# Side-chain replacements in a nanobody against enamine/imine deaminase

The target was a bacterial enamine/imine deaminase.

Target sequence: MSRRTVNASNAAAVGPYSHATWAGDLLFCSGQTPLDPSNGKLVDGNVADQTRQCFDNLFQVLEAAGLEPDDVVSVNVYLTDMDDFAQMNEIYATRFSSPYPARTTIGCASLPLGARIEIGLTAKRHS

Starting nanobody, numbered sequentially rather than by an antibody scheme: EVQLVESGGGVVQPGGSLRLSCVASRIDVSIRMMAWYRQTPGNQRDWLATIFTSGSTTYADSVKGRFTVSRDNAKNTVYLQMNSLRPEDTALYYCRDKSPGYWGQGTLVTVSS

Every structure and binding effect described here was predicted by computation, not measured.

## R32H and K98R

The first mutant paired R32H in CDR1 with K98R in CDR3. Binder R32 had hydrogen-bonded to the backbone of target T94 while lying near the like charge of target R95, and K98 had formed salt bridges with target E63 and E68.

The pair was predicted to leave the nanobody less able to bind, so the starting design remained the running best. H32 only grazed T94 and R95, while R98 kept the salt bridges and packed against E63. The lost hydrogen bond or the bulkier arginine could have been responsible, but this mutant could not separate them.

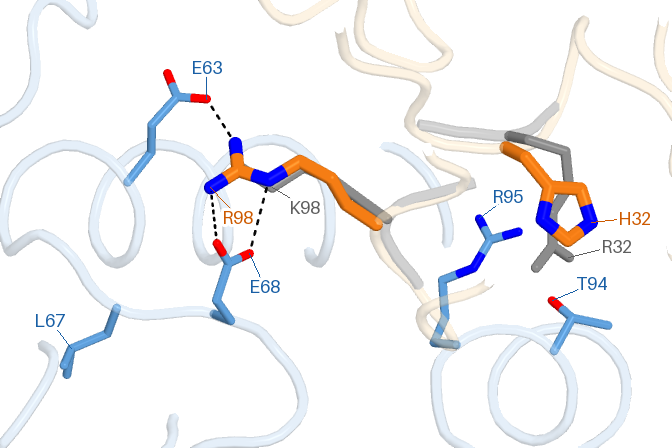
R32H and K98R near target E63, E68, T94 and R95, with old side chains in gray, new ones in orange and target residues in blue. In every panel, a dashed line is a polar contact in that particular model; some don't hold up in repeat predictions, and the text doesn't count them.

## T53K and P100D

T53K changed a CDR2 threonine that packed against target D56 and hydrogen-bonded to it through both backbone and side chain. P100D changed a CDR3 proline resting on target F96 and S97.

The computed verdict was a severely impaired binder. No reliable bound arrangement emerged, so there were no new contacts to inspect. Losing the threonine hydroxyl or putting a charge beside F96 might each have been costly.

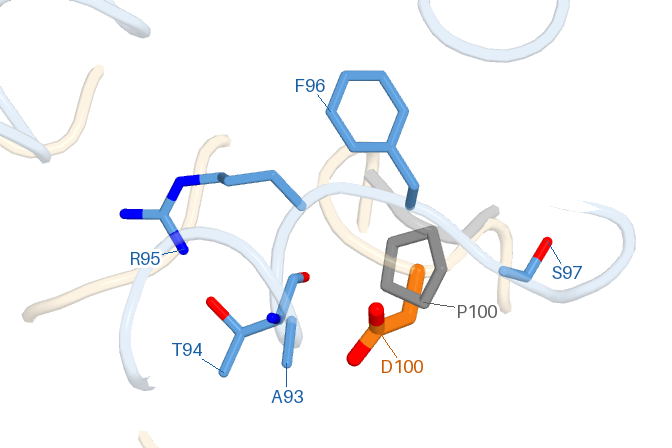
P100D overlaid on the earlier design's pose, near target R95, F96 and S97.

## M33F

M33F placed an aromatic ring in CDR1, where methionine had packed against target F59.

In the model, this mutant behaved as a badly compromised binder, with no dependable position on the target. Both residues are hydrophobic, so shape was the likelier problem: methionine can bend into spaces that exclude a rigid ring.

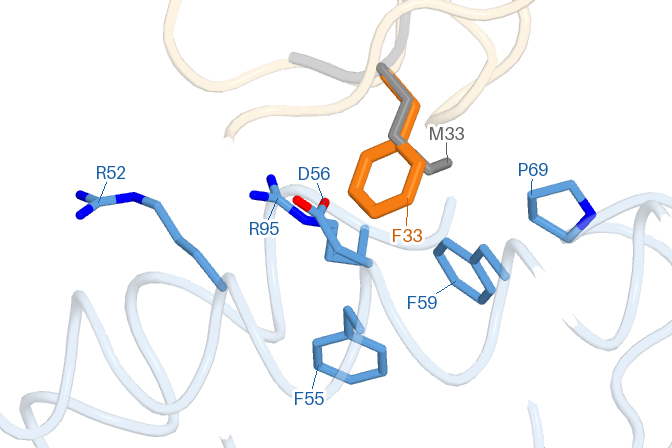
M33F overlaid on the earlier design's pose, near target F55, D56 and F59.

## S56N

S56N lengthened a CDR2 serine that had hydrogen-bonded to target Q60.

On this prediction, the replacement made binding stronger, and the mutant became the running best. N56 only brushed target N10 and P37, contacts too slight to explain the gain. S56N was carried forward.

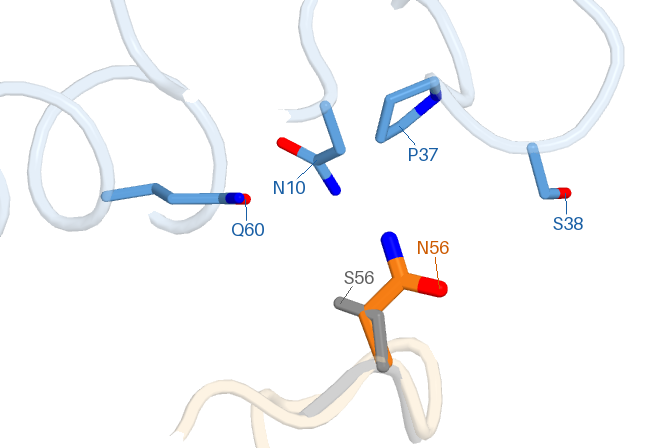
S56N with target N10, P37, S38 and Q60.

## T58H

T58H replaced a CDR2 threonine that lay against target Q60 and hydrogen-bonded to target E63.

The predicted effect was highly unfavorable for binding, and the complex could not be modelled with confidence. Histidine can also donate a hydrogen bond, but its larger ring probably could not reproduce the geometry of the short hydroxyl side chain.

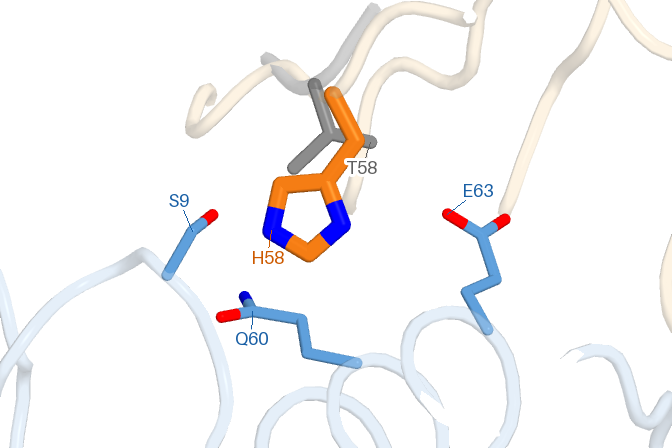
T58H with target S9, Q60 and E63.

## P100T

P100T exchanged the CDR3 proline lying against target F96 and S97 for threonine.

This mutant was expected to be far less able to bind than the running best. Its placement on the target was uncertain. Proline offers a nonpolar surface and also restricts the backbone, so the replacement may have disturbed both the packing and the shape of the loop.

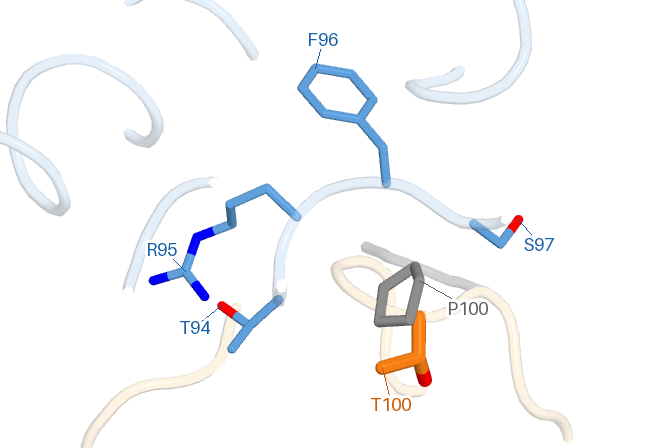
P100T overlaid on the earlier design's pose, near target F96 and S97.

## T50H

T50H altered another CDR2 threonine that hydrogen-bonded to target E63.

The prediction returned a verdict of greatly impaired binding, without a trustworthy bound structure. Binder W47, F52, T58 and K98 also gathered around E63, so there may have been little room for a ring.

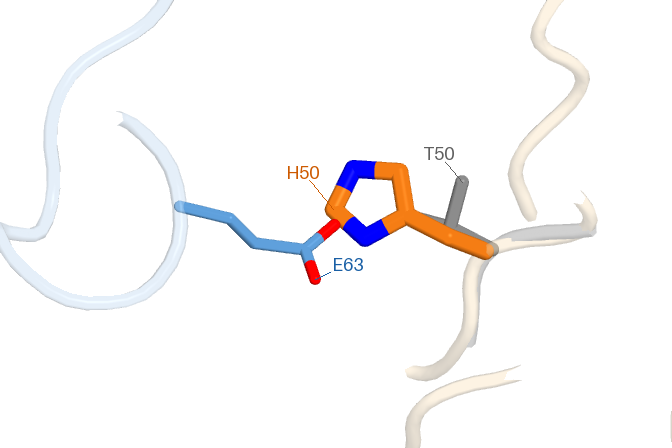
T50H overlaid on the earlier design's pose, beside target E63.

## K98R and P100G

K98R and P100G both fell in CDR3. In the running best, K98 formed a salt bridge with target E63 and touched target P69, while P100 rested on target F96 and S97.

The modelled mutant behaved as a much poorer binder and found no convincing pose. Glycine removes the proline ring and loosens the backbone, a plausible cost given P100T, although K98R may also have contributed.

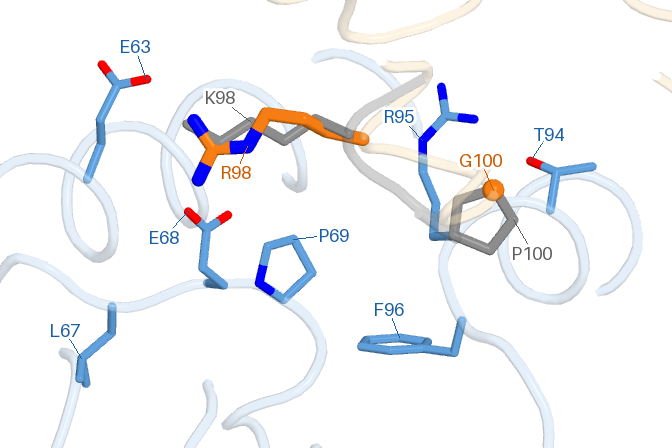
K98R and P100G overlaid on the earlier design's pose, near target E63, E68, P69 and F96.

## R32H

R32H was next made alone. In the running best, binder R32 sat near the positive charge of target R95 and no longer hydrogen-bonded to target T94.

By this prediction, binding was about the same, and the replacement was not kept. H32 made only glancing contact with T94 and R95. Elsewhere, binder K98 regained its salt bridge with target E68, and P100 gained a backbone hydrogen bond to target S97. Removing the repulsion was apparently not enough to help. The result also pointed to K98R as the liability in the first mutant, though the backgrounds differed by S56N.

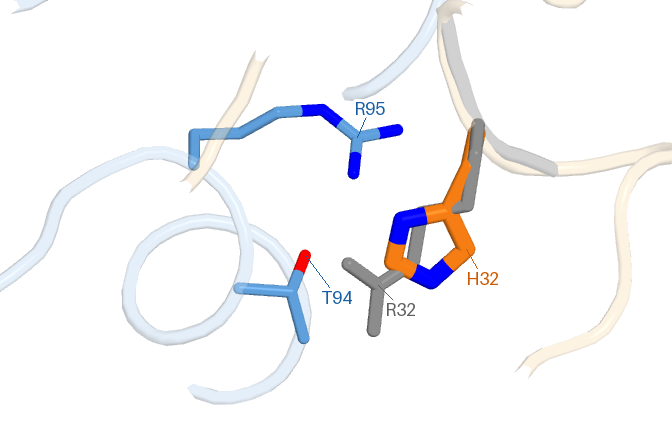
R32H with target T94 and R95.

## T53R and P100S

T53R replaced the threonine hydrogen-bonded to target D56, and P100S replaced the proline against target F96 and S97.

The computed effect on binding was strongly unfavorable, and the bound geometry was unresolved. Arginine might seem a natural partner for aspartate, but it may have been too long for a site that threonine already reached. Losing the proline could equally have explained the result.

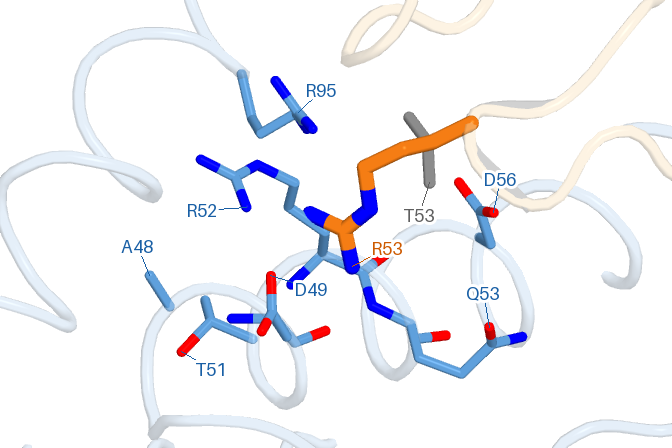
T53R overlaid on the earlier design's pose, near target D49, R52 and D56.

## T53Y and S99K

T53Y put an aromatic residue at the same contact with target D56. S99K changed a CDR3 serine that nestled against target F59, P69 and R95 and hydrogen-bonded to the R95 backbone.

Together they were predicted to leave the nanobody much less able to bind. No credible complex was obtained. Both replacements put large side chains where small hydroxyl-bearing ones had fitted, so crowding at either site was plausible.

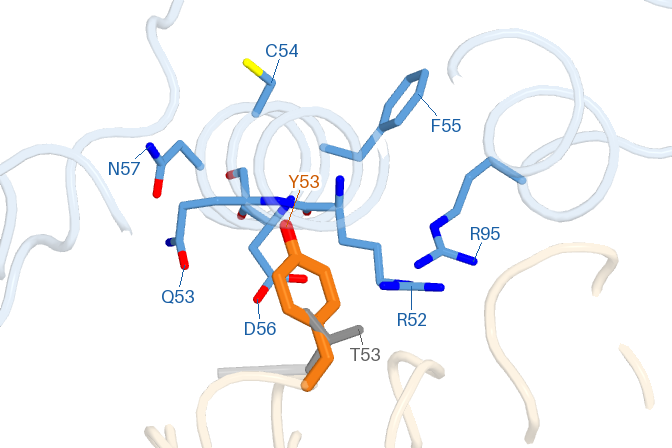
T53Y overlaid on the earlier design's pose, near target R52, Q53 and D56.

## T50Y

T50Y swapped the threonine at binder position 50, a hydrogen-bond partner of target E63, for tyrosine.

The modelled verdict was a heavily impaired binder, with no well-defined pose. Tyrosine keeps a hydroxyl but holds it much farther from the backbone. Taken with T50H, this suggested that the position needed a short side chain.

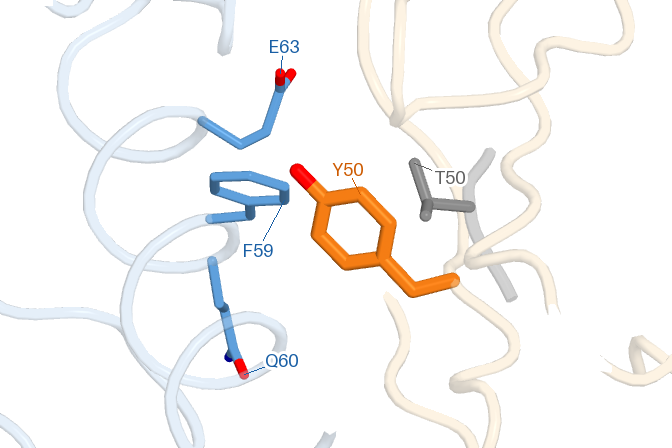
T50Y with target F59, Q60 and E63.

## I31E and R32N

I31E and R32N changed neighbors in CDR1. I31 had packed against target R52 and used its backbone to hydrogen-bond to target R95, while R32 had held a like charge near R95.

This mutant behaved as an improved binder in the prediction and became the running best, carrying both replacements forward with S56N. E31 preserved the isoleucine's contacts and added a salt bridge with R52, and N32 hydrogen-bonded to R95. The loop probably complemented this positive patch better, although neither replacement was tested alone.

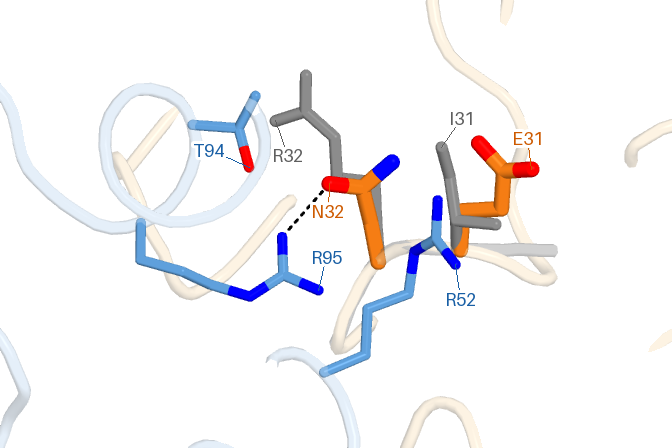
I31E and R32N with target R52, T94 and R95.

## S99N

S99N modestly enlarged the serine tucked against target F59, P69 and R95 and hydrogen-bonded to the R95 backbone.

According to the prediction, binding became far weaker. N99 kept the hydrogen bond and the packing on P69 and R95 but lost F59. Binder K98 also lost contact with P69, and P100 left target F96 while gaining a backbone hydrogen bond to target S97. A little extra bulk seemed to have shifted CDR3 off its nonpolar contacts.

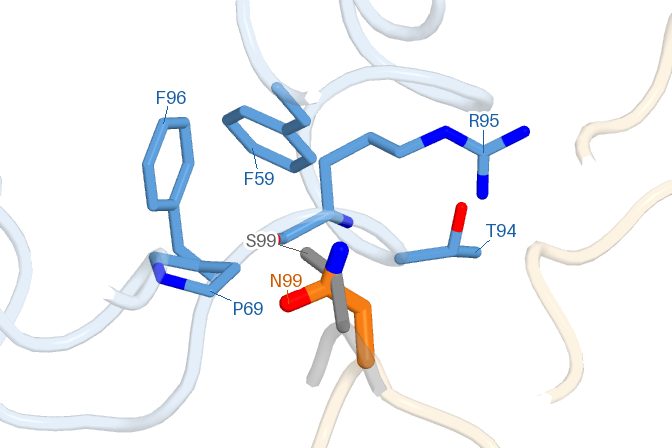
S99N with target F59, P69, R95 and F96.

## K98V

K98V shortened the lysine that packed against target E63 and P69 and formed a salt bridge with E63.

The expected effect was very unfavorable for binding. V98 retained only the P69 contact, and binder framework residue Y37 lost its hydrogen bond to target E68. Valine presumably lacked the reach and charge to engage this acidic patch.

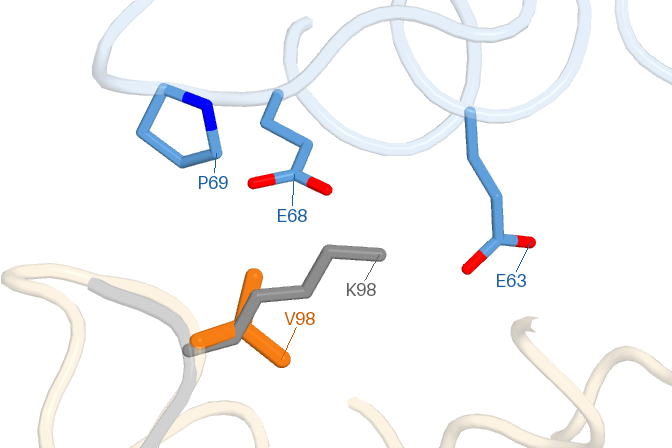
K98V with target E63, E68 and P69.

## S99D

S99D introduced a carboxylate where serine had touched target F59, P69 and R95 and hydrogen-bonded to the R95 backbone.

The replacement was computed to leave the nanobody far less able to bind, and no reliable pose was found. Aspartate is close to asparagine in size, so it may have caused similar crowding, with the added cost of burying a charge.

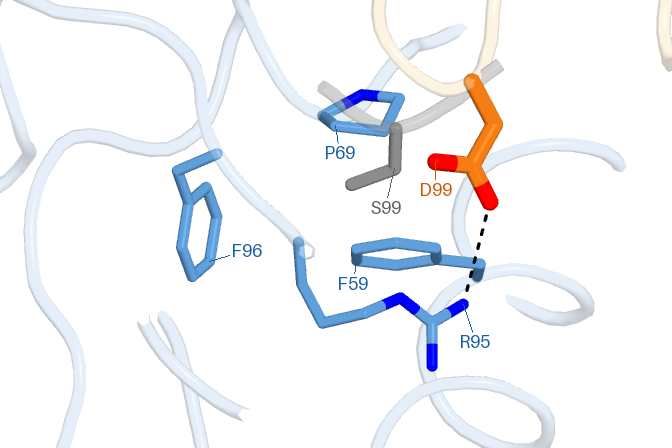
S99D overlaid on the earlier design's pose, near target F59, P69, R95 and F96.

## The final design and what the target favored

The best design overall carried I31E, R32N and S56N and was predicted to bind better than the start. Its interface was modelled with confidence, and in this structure binder N56 hydrogen-bonded to target Q60.

Final sequence: EVQLVESGGGVVQPGGSLRLSCVASRIDVSENMMAWYRQTPGNQRDWLATIFTSGNTTYADSVKGRFTVSRDNAKNTVYLQMNSLRPEDTALYYCRDKSPGYWGQGTLVTVSS

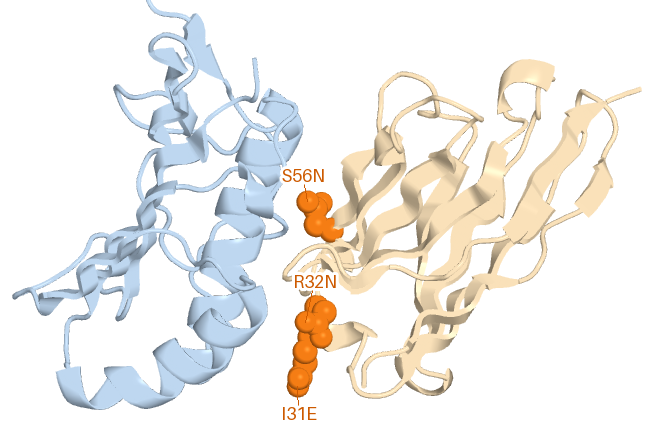
The whole final complex, with the target in pale blue, the binder in pale orange and the side chains changed by I31E, R32N and S56N as orange spheres.

The predictions favored a binder that matched the target's charged patches. Glutamate at binder position 31, together with neutral, polar asparagine at 32, suited target R52 and R95. Binder K98 and R96 paired with target E63 and E68 respectively, supported by framework W47 and Y37. Valine at 98 was strongly disfavored, and even arginine was suspect.

In CDR2, the predictions favored short hydrogen-bonding side chains: T50 and T58 toward target E63, T53 toward target D56, and asparagine over serine at binder position 56. Binder F52, which was never varied, and flexible M33 covered target F59. In CDR3, small S99 fitted against target F59, P69 and R95, and P100 lay on target F96 and S97.

The changes to avoid, on these predictions, were rings at binder positions 33, 50 and 58, anything larger than serine at 99, and loss of the proline at 100. Large residues at 53 also looked risky, although they were only tried alongside other replacements.